# Substitutions in a minibinder against protocadherin gamma-A9

The target was a cadherin domain of human protocadherin gamma-A9.

Target sequence: AQRIYRVKVLENVPPGTWLLTATASDLDEGINGKVAYKFWKINEKQSLLFQLNENTGEISTAKSLDYEECSFYEMEIQAEDGGGLKGWTKVLISVEDVNDNRPEV

Starting binder sequence: GSDYYEIEVITTPFLKDKDGNLLTVNIEIGRDKNGKETLSILARYADGTPYDALKSYEEEFKNMTIDEIIAEIKKLLQ

Here is the predicted structure of the unmutated complex.
């Protein structure tokens, strides 16, 4: 089975913000092999905005996201275990506009 | 196959602990391989340091809405 991660970010976030960890639970977890992650389908603009840790599946921002520029991103992540078995995960990221959500004074 | 499991991730950035240190908390709601609903709370300080104190509350959170979970986490971080 293939996972779809539907990420909701409650406000614009600065560069370096951890968004999610995409894991390939569909791969055989009983094998003595580490899973390697890479972006599989991501457009050129998105590839400048996001980072993926190839060892952990962690996805973070590389640049600030701006709701008014783009509020939705779609990408695919490939995972490959030590035996060469491959899996794909879709990641959908929705950025929500922050309605002047300042901390209460 | 072509079966899909959806995992919803709510990222709650800029929370603070009692000392004012910034945290990001991710609330993950989904299903395991057997179709059982799961809830996981993952939290990290801004420098990437794990914050594990919320894990023991995951079972309690399963009976709450997202807004209730966020409010409770804010209280627990005090």
């Amino acid at each position: 089975a293939q996972r779809i991660y539907r990420v909701k970010v409650l406000e614009n976030v600065p560069p370096g913000t951890w968004l999610l960890t995409a894991t390939a639970s569909d791969l055989d977890e009983g094998i003595n092999g580490k899973v390697a992650y890479k972006f599989w389908k991501i457009n050129e603009k998105q590839s400048l905005l996001f980072q993926l840790n190839e060892n952990t599946g962690e996805i973070s921002t590389a640049k600030s996201l701006d709701y008014e520029e783009c509020s939705f991103y779609e990408m695919e992540i490939q995972a490959e275990d030590g035996g060469g078995l491959k899996g794909w995960t879709k990641v959908l990221i929705s950025v929500e506009d922050v309605n002047d959500n300042r901390p209460e004074v | 196959g072509s079966d899909y499991y959806e995992i919803e991730v709510i990222t709650t950035p800029f929370l603070k602990d009692k000392d004012g240190n910034l945290l990001t908390v991710n609330i993950e709601i989904g299903r395991d391989k057997n179709g059982k609903e799961t809830l996981s709370i993952l939290a990290r300080y801004a420098d990437g340091t794990p914050y594990d104190a919320l894990k023991s509350y995951e079972e309690e959170f399963k009976n709450m809405t997202i807004d209730e979970i966020i409010a409770e986490i804010k209280k627990l971080l005090q």

All structures and binding outcomes here were computed, and none was checked by experiment.

Step 1. Introduced into the binder's first strand, I7→K was a predicted setback for binding. I7 had rested against target R3 and Y5 while its backbone paired with target I4 and R6. Lysine kept the pairing and formed a salt bridge to target D26, but lost the R3 contact. Nonpolar packing seemed worth more here than the charge pair, and the starting design remained the incumbent.

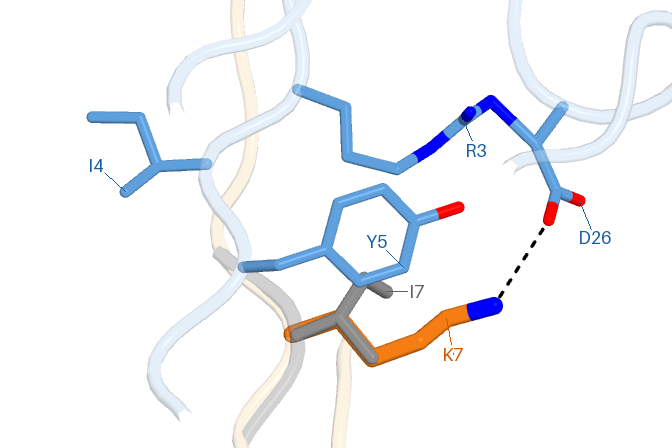
Binder I7→K beside target R3, I4, Y5 and D26, with the old side chain gray, the new one orange and target residues blue. Here and below, any dashes link polar atoms that lie close in one sampled model; the text follows the consensus of the predictions, so the two can differ.

Step 2. The substitution E8→N, also in the first strand, made the design bind about the same in the model. Both side chains only grazed target R6, so there was apparently little to gain or lose. The incumbent kept E8.

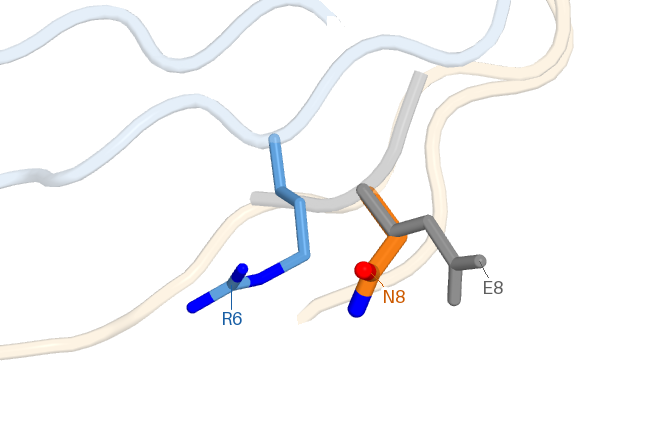
Binder E8→N near target R6.

Step 3. The bottom line on Y5→L was improved predicted binding. Tyrosine, early in the first strand, had lain against target A1, with backbone hydrogen bonds to target Q2 and I4. Leucine retained the I4 pairing and leaned on target R3 instead, perhaps fitting the nonpolar stem of that arginine better. This design became the incumbent.

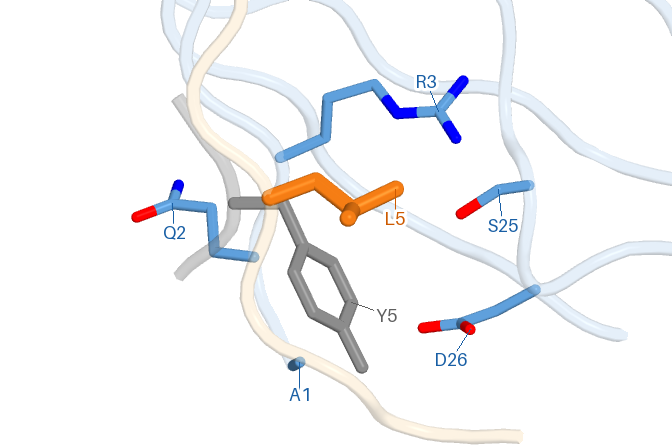
Binder Y5→L among target A1, Q2, R3, S25 and D26.

Step 4. F14→V, in the loop after the first strand, was flagged as probably looser than the incumbent in the prediction. The ring had covered target V13 and P14, whereas valine found no lasting contact, and binder P13 also lost its hold on target V13. Valine was probably too short to reach this nonpolar patch, and F14 stayed.

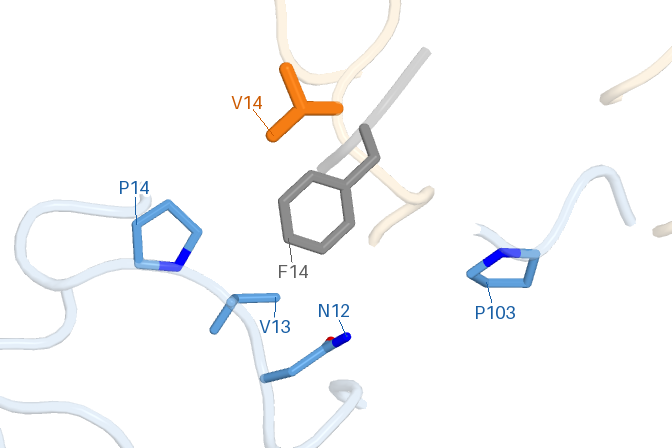
Binder F14→V near target N12, V13 and P14.

Step 5. When V9→W was applied to the binder, expected binding fell steeply. V9 sat in the middle of the first strand, its backbone bonded to target R6 and K8 and its side chain against target V7. The variant could not be placed reliably on the target and was dropped. The large indole may have kept the strands too far apart to pair.

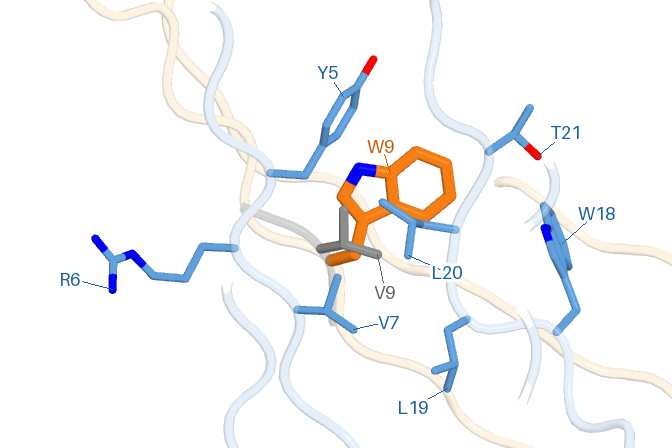
Binder V9→W with target Y5, V7, L19 and L20.

Step 6. Introduced together, N26→I/R44→L were a major setback for predicted binding. These residues, in the third and fourth strands, had both touched target W18. N26 also hydrogen-bonded to the backbone of target L19, and R44 formed a salt bridge with target E58. Nonpolar side chains could supply neither polar interaction, but no dependable complex emerged, and neither substitution could be blamed alone. Both were discarded.

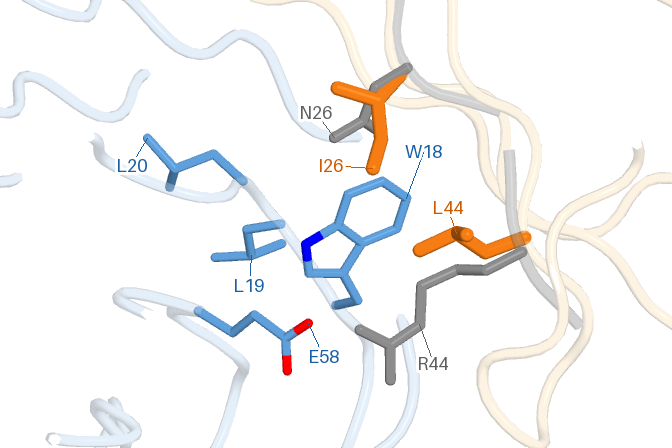
Binder N26→I/R44→L, overlaid on the earlier design's pose, with target W18, L19 and E58.

Step 7. P13→V made the design bind far worse in the model. The loop proline had nestled against target V13, and the variant's placement was too uncertain to read contacts from. Since valine is also nonpolar, the loss may have reflected proline's ability to hold the loop in shape. P13 was retained.

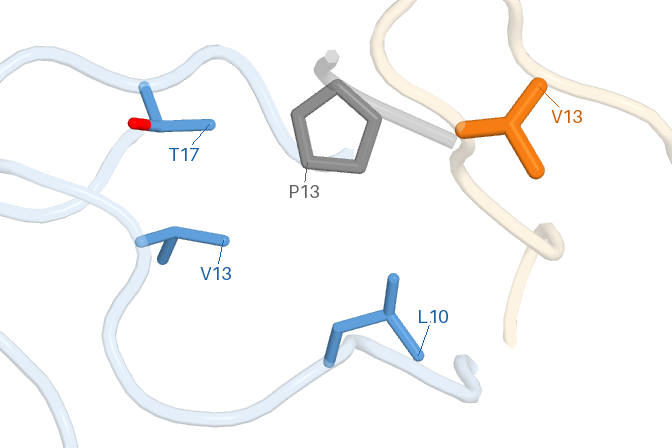
Binder P13→V, overlaid on the earlier design's pose, with target L10, V13 and T17.

Step 8. The verdict on G30→A/L42→V was improved computed binding. Position 30, in the third strand, made no persistent target contact with either residue, while position 42, in the fourth, touched target W18 before and after. The contacts did not explain the gain or show which substitution produced it. Both passed into the new incumbent, alongside L5.

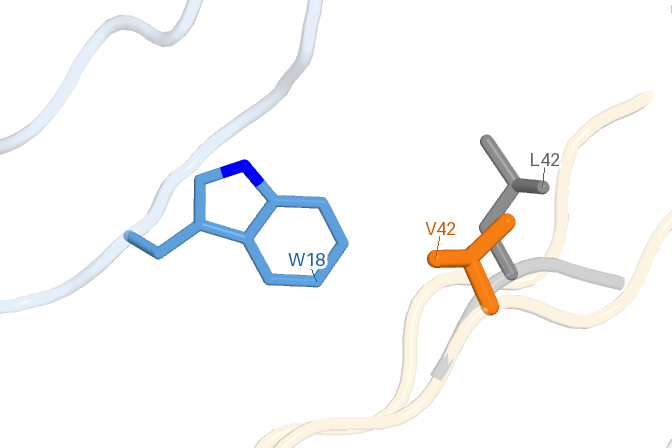
Binder L42→V beside target W18.

Step 9. E6→K was flagged by the prediction as probably much looser than the incumbent. This first-strand glutamate had only brushed target I4 and R6, and lysine brushed I4 alone. Farther along, binder I10, T11 and T12 lost their contacts with target L10. A positive charge near target R6 may have unsettled the strand pairing, and E6 was kept.

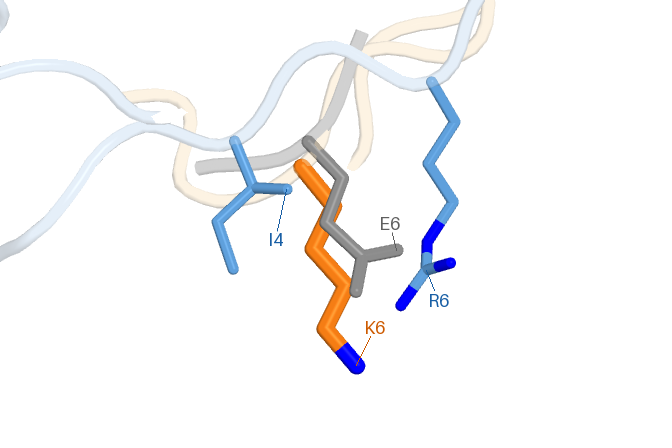
Binder E6→K near target I4 and R6.

Step 10. With V9→M applied, predicted binding dropped sharply, and the incumbent stood. Valine's strand pairing and contact with target V7 gave way to a complex with no trustworthy arrangement. Methionine is flexible and nonpolar, so the site seemed to need more than hydrophobicity, possibly valine's compact, strand-favoring shape.

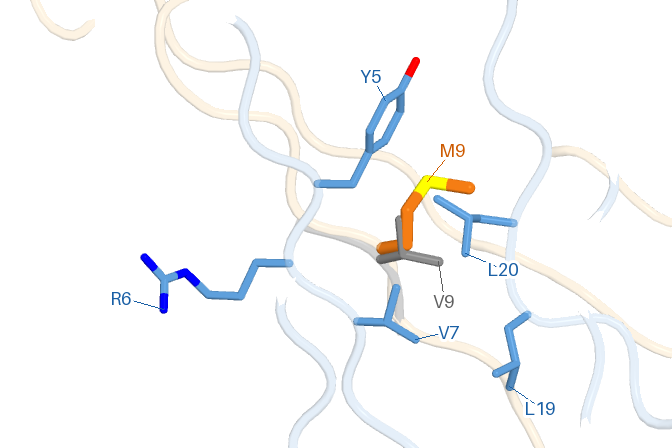
Binder V9→M with target Y5, V7, L19 and L20.

Step 11. Introduced into the incumbent, L5→A was a setback for modelled binding and was not kept. The backbone bond to target I4 survived, and binder E6 gained contact with target R6, so the contacts offered no clear cause. Alanine's smaller surface or weaker preference for strands might have mattered.

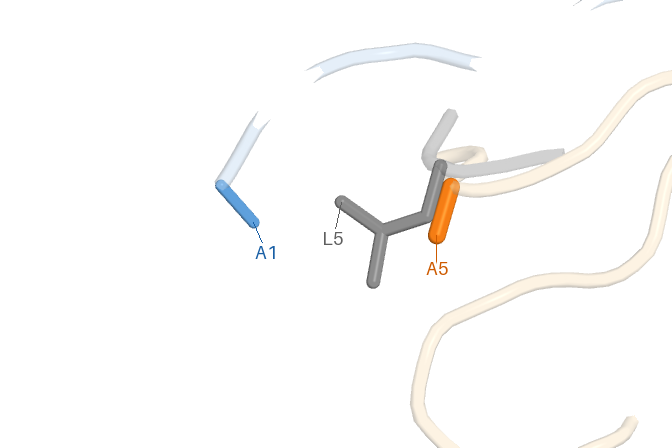
Binder L5→A near target A1.

Step 12. V9→Y made the design bind much worse by prediction. As with tryptophan and methionine, no reliable bound structure replaced the one in which valine met target V7. All three replacements were larger, which suggested a tight space beside the paired backbones. V9 stayed.

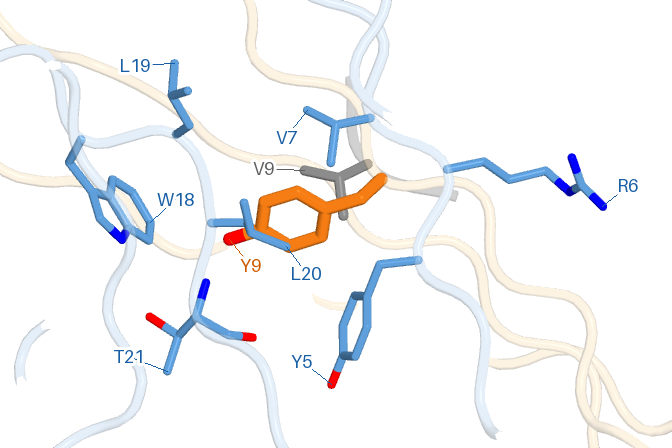
Binder V9→Y, overlaid on the earlier design's pose, with target Y5, V7, L19 and L20.

Step 13. The bottom line on E6→H was poorer predicted binding. Histidine pressed against target I4, which glutamate had only skimmed, and binder D3, Y4 and L5 gained contacts with target Q2. Added contacts thus did not guarantee a better design. Taken with the lysine result, this suggested a preference for negative charge near target R6, and E6 remained.

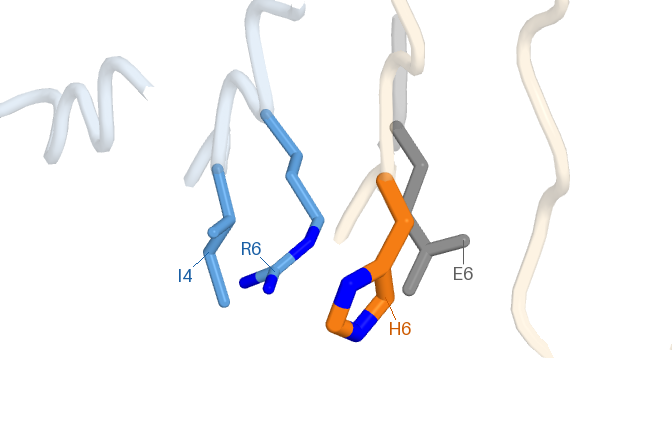
Binder E6→H near target I4 and R6.

Step 14. E8→R/N26→D was flagged as probably far looser than the incumbent in the model. Binder E8 by then had a salt bridge to target K8, which arginine lost. Aspartate still touched target W18 but lacked the bond to the target L19 backbone, plausibly because it could not donate a hydrogen as asparagine did. The binder shifted and lost contacts with target L10. The two effects could not be separated, and neither substitution was kept.

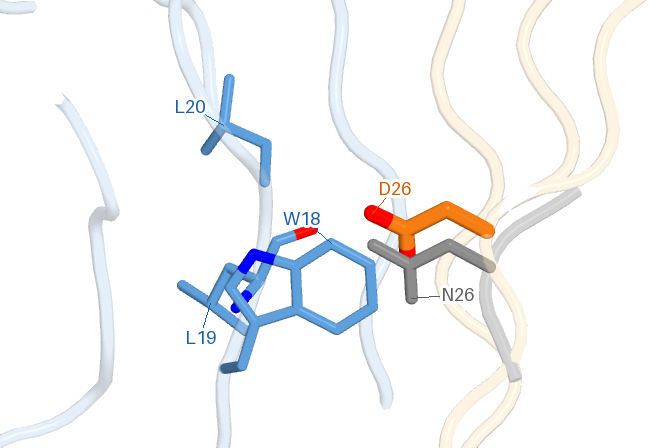
Binder N26→D with target W18, L19 and L20.

Step 15. When F14→Y was applied, expected binding stayed roughly flat. Tyrosine preserved the contact with target P14 and added packing and a hydrogen bond with target T17. Given the earlier valine result, the ring's reach seemed to matter more than the added hydroxyl. The incumbent kept F14.

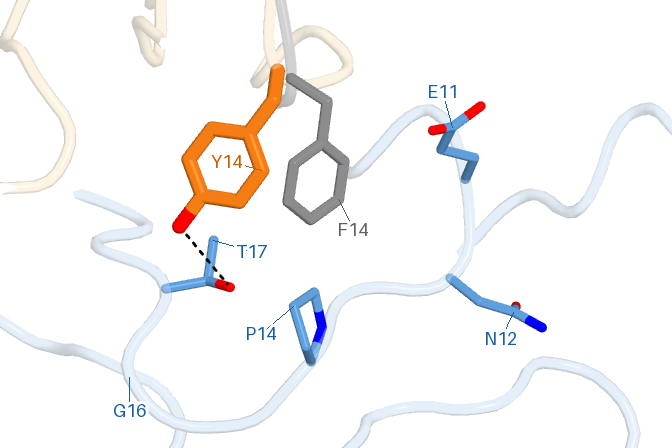
Binder F14→Y near target E11, P14 and T17.

Step 16. Introduced at the end of the first strand, T12→V was a predicted improvement for binding. Both residues lay against target L10. Valine has nearly the shape of threonine, with a methyl in place of the hydroxyl, which likely suited the nonpolar leucine better. This design became the incumbent.

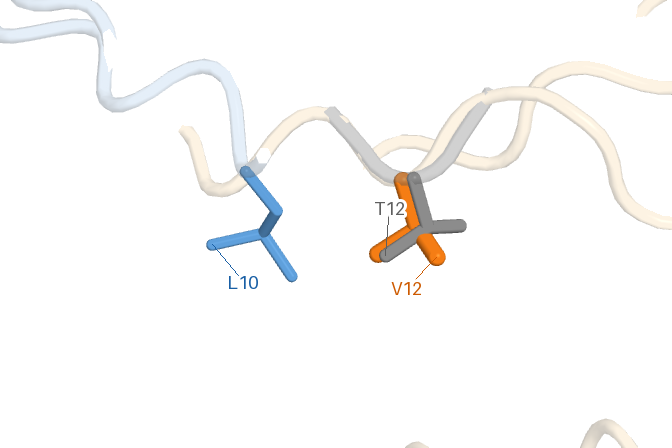
Binder T12→V beside target L10.

Step 17. V12→F made the design bind far worse in the computation. Phenylalanine lost valine's contact with target L10 and found no stable substitute. Binder I10 also left target L10, and binder T11 left target V9, although binder E8 gained a salt bridge to target K8. The ring was probably too bulky for a site that accepted threonine and valine, and V12 stayed.

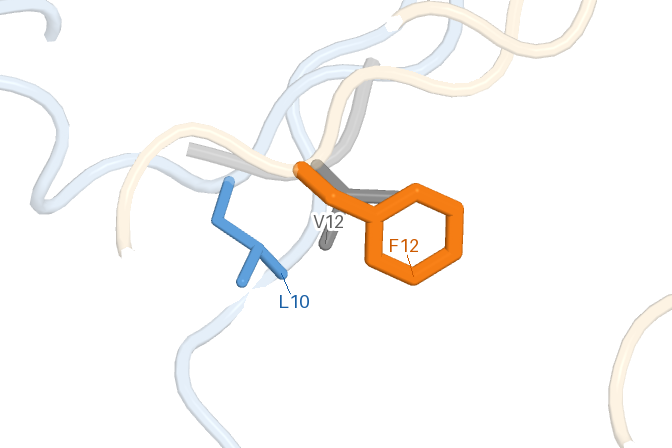
Binder V12→F beside target L10.

Step 18. The verdict on G1→I/L5→I was poorer predicted binding. The binder's first residue lost a glancing contact with target E29, while position 5 kept its backbone bond to target I4. These small differences did not explain the decline or assign it to either substitution, and both were dropped.

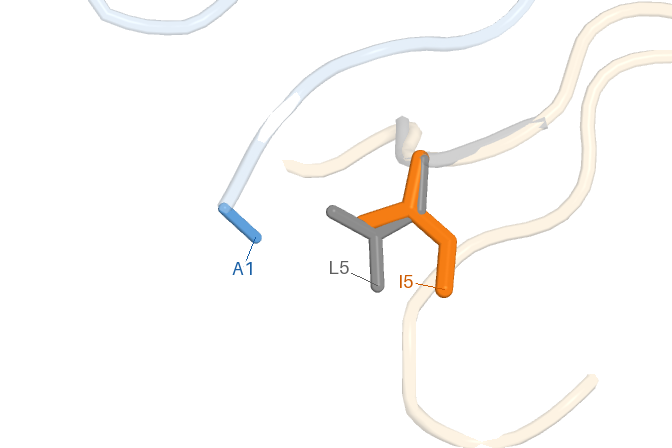
Binder L5→I near target A1.

The best design overall was the incumbent from step 16, carrying Y5→L/T12→V/G30→A/L42→V. It was predicted to bind far better than the start, and its interface was modelled with confidence.

Final binder sequence: GSDYLEIEVITVPFLKDKDGNLLTVNIEIARDKNGKETLSIVARYADGTPYDALKSYEEEFKNMTIDEIIAEIKKLLQ

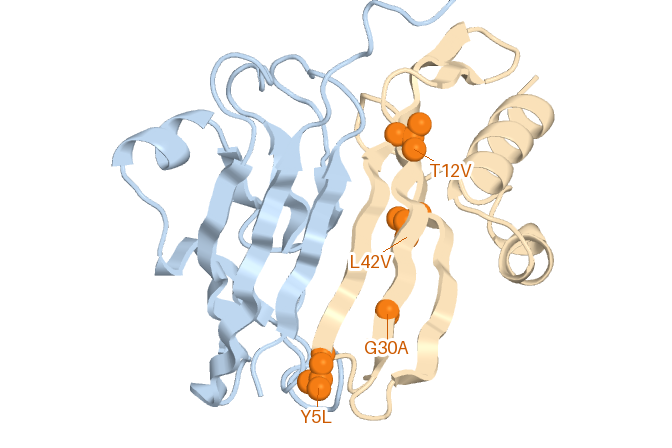
The final complex, with the target pale blue, the binder pale orange and side chains that differ from the start shown as orange spheres.

The predictions favored a binder whose first strand paired with the target's backbone, joining binder positions 5, 7, 9 and 11 to target I4, R6, K8 and L10. Along that strand they preferred modestly sized nonpolar side chains: leucine at 5, isoleucine at 7 against target R3 and Y5, and valines at 9 and 12 against target V7 and L10. Glutamate did best at 6, near target R6. The following loop did best with proline at 13 and an aromatic ring at 14 reaching target P14. Binder T24, N26, V42 and R44 gathered around target W18, with N26 bonding to the target L19 backbone and R44 pairing with target E58.

The predictions disfavored larger side chains at binder positions 9 and 12, lysine at 6 or 7, valine at 13 or 14, and both paired substitutions that removed N26. Overall, they appeared to reward side chains that fitted without disturbing the paired strands more than those that simply added contacts.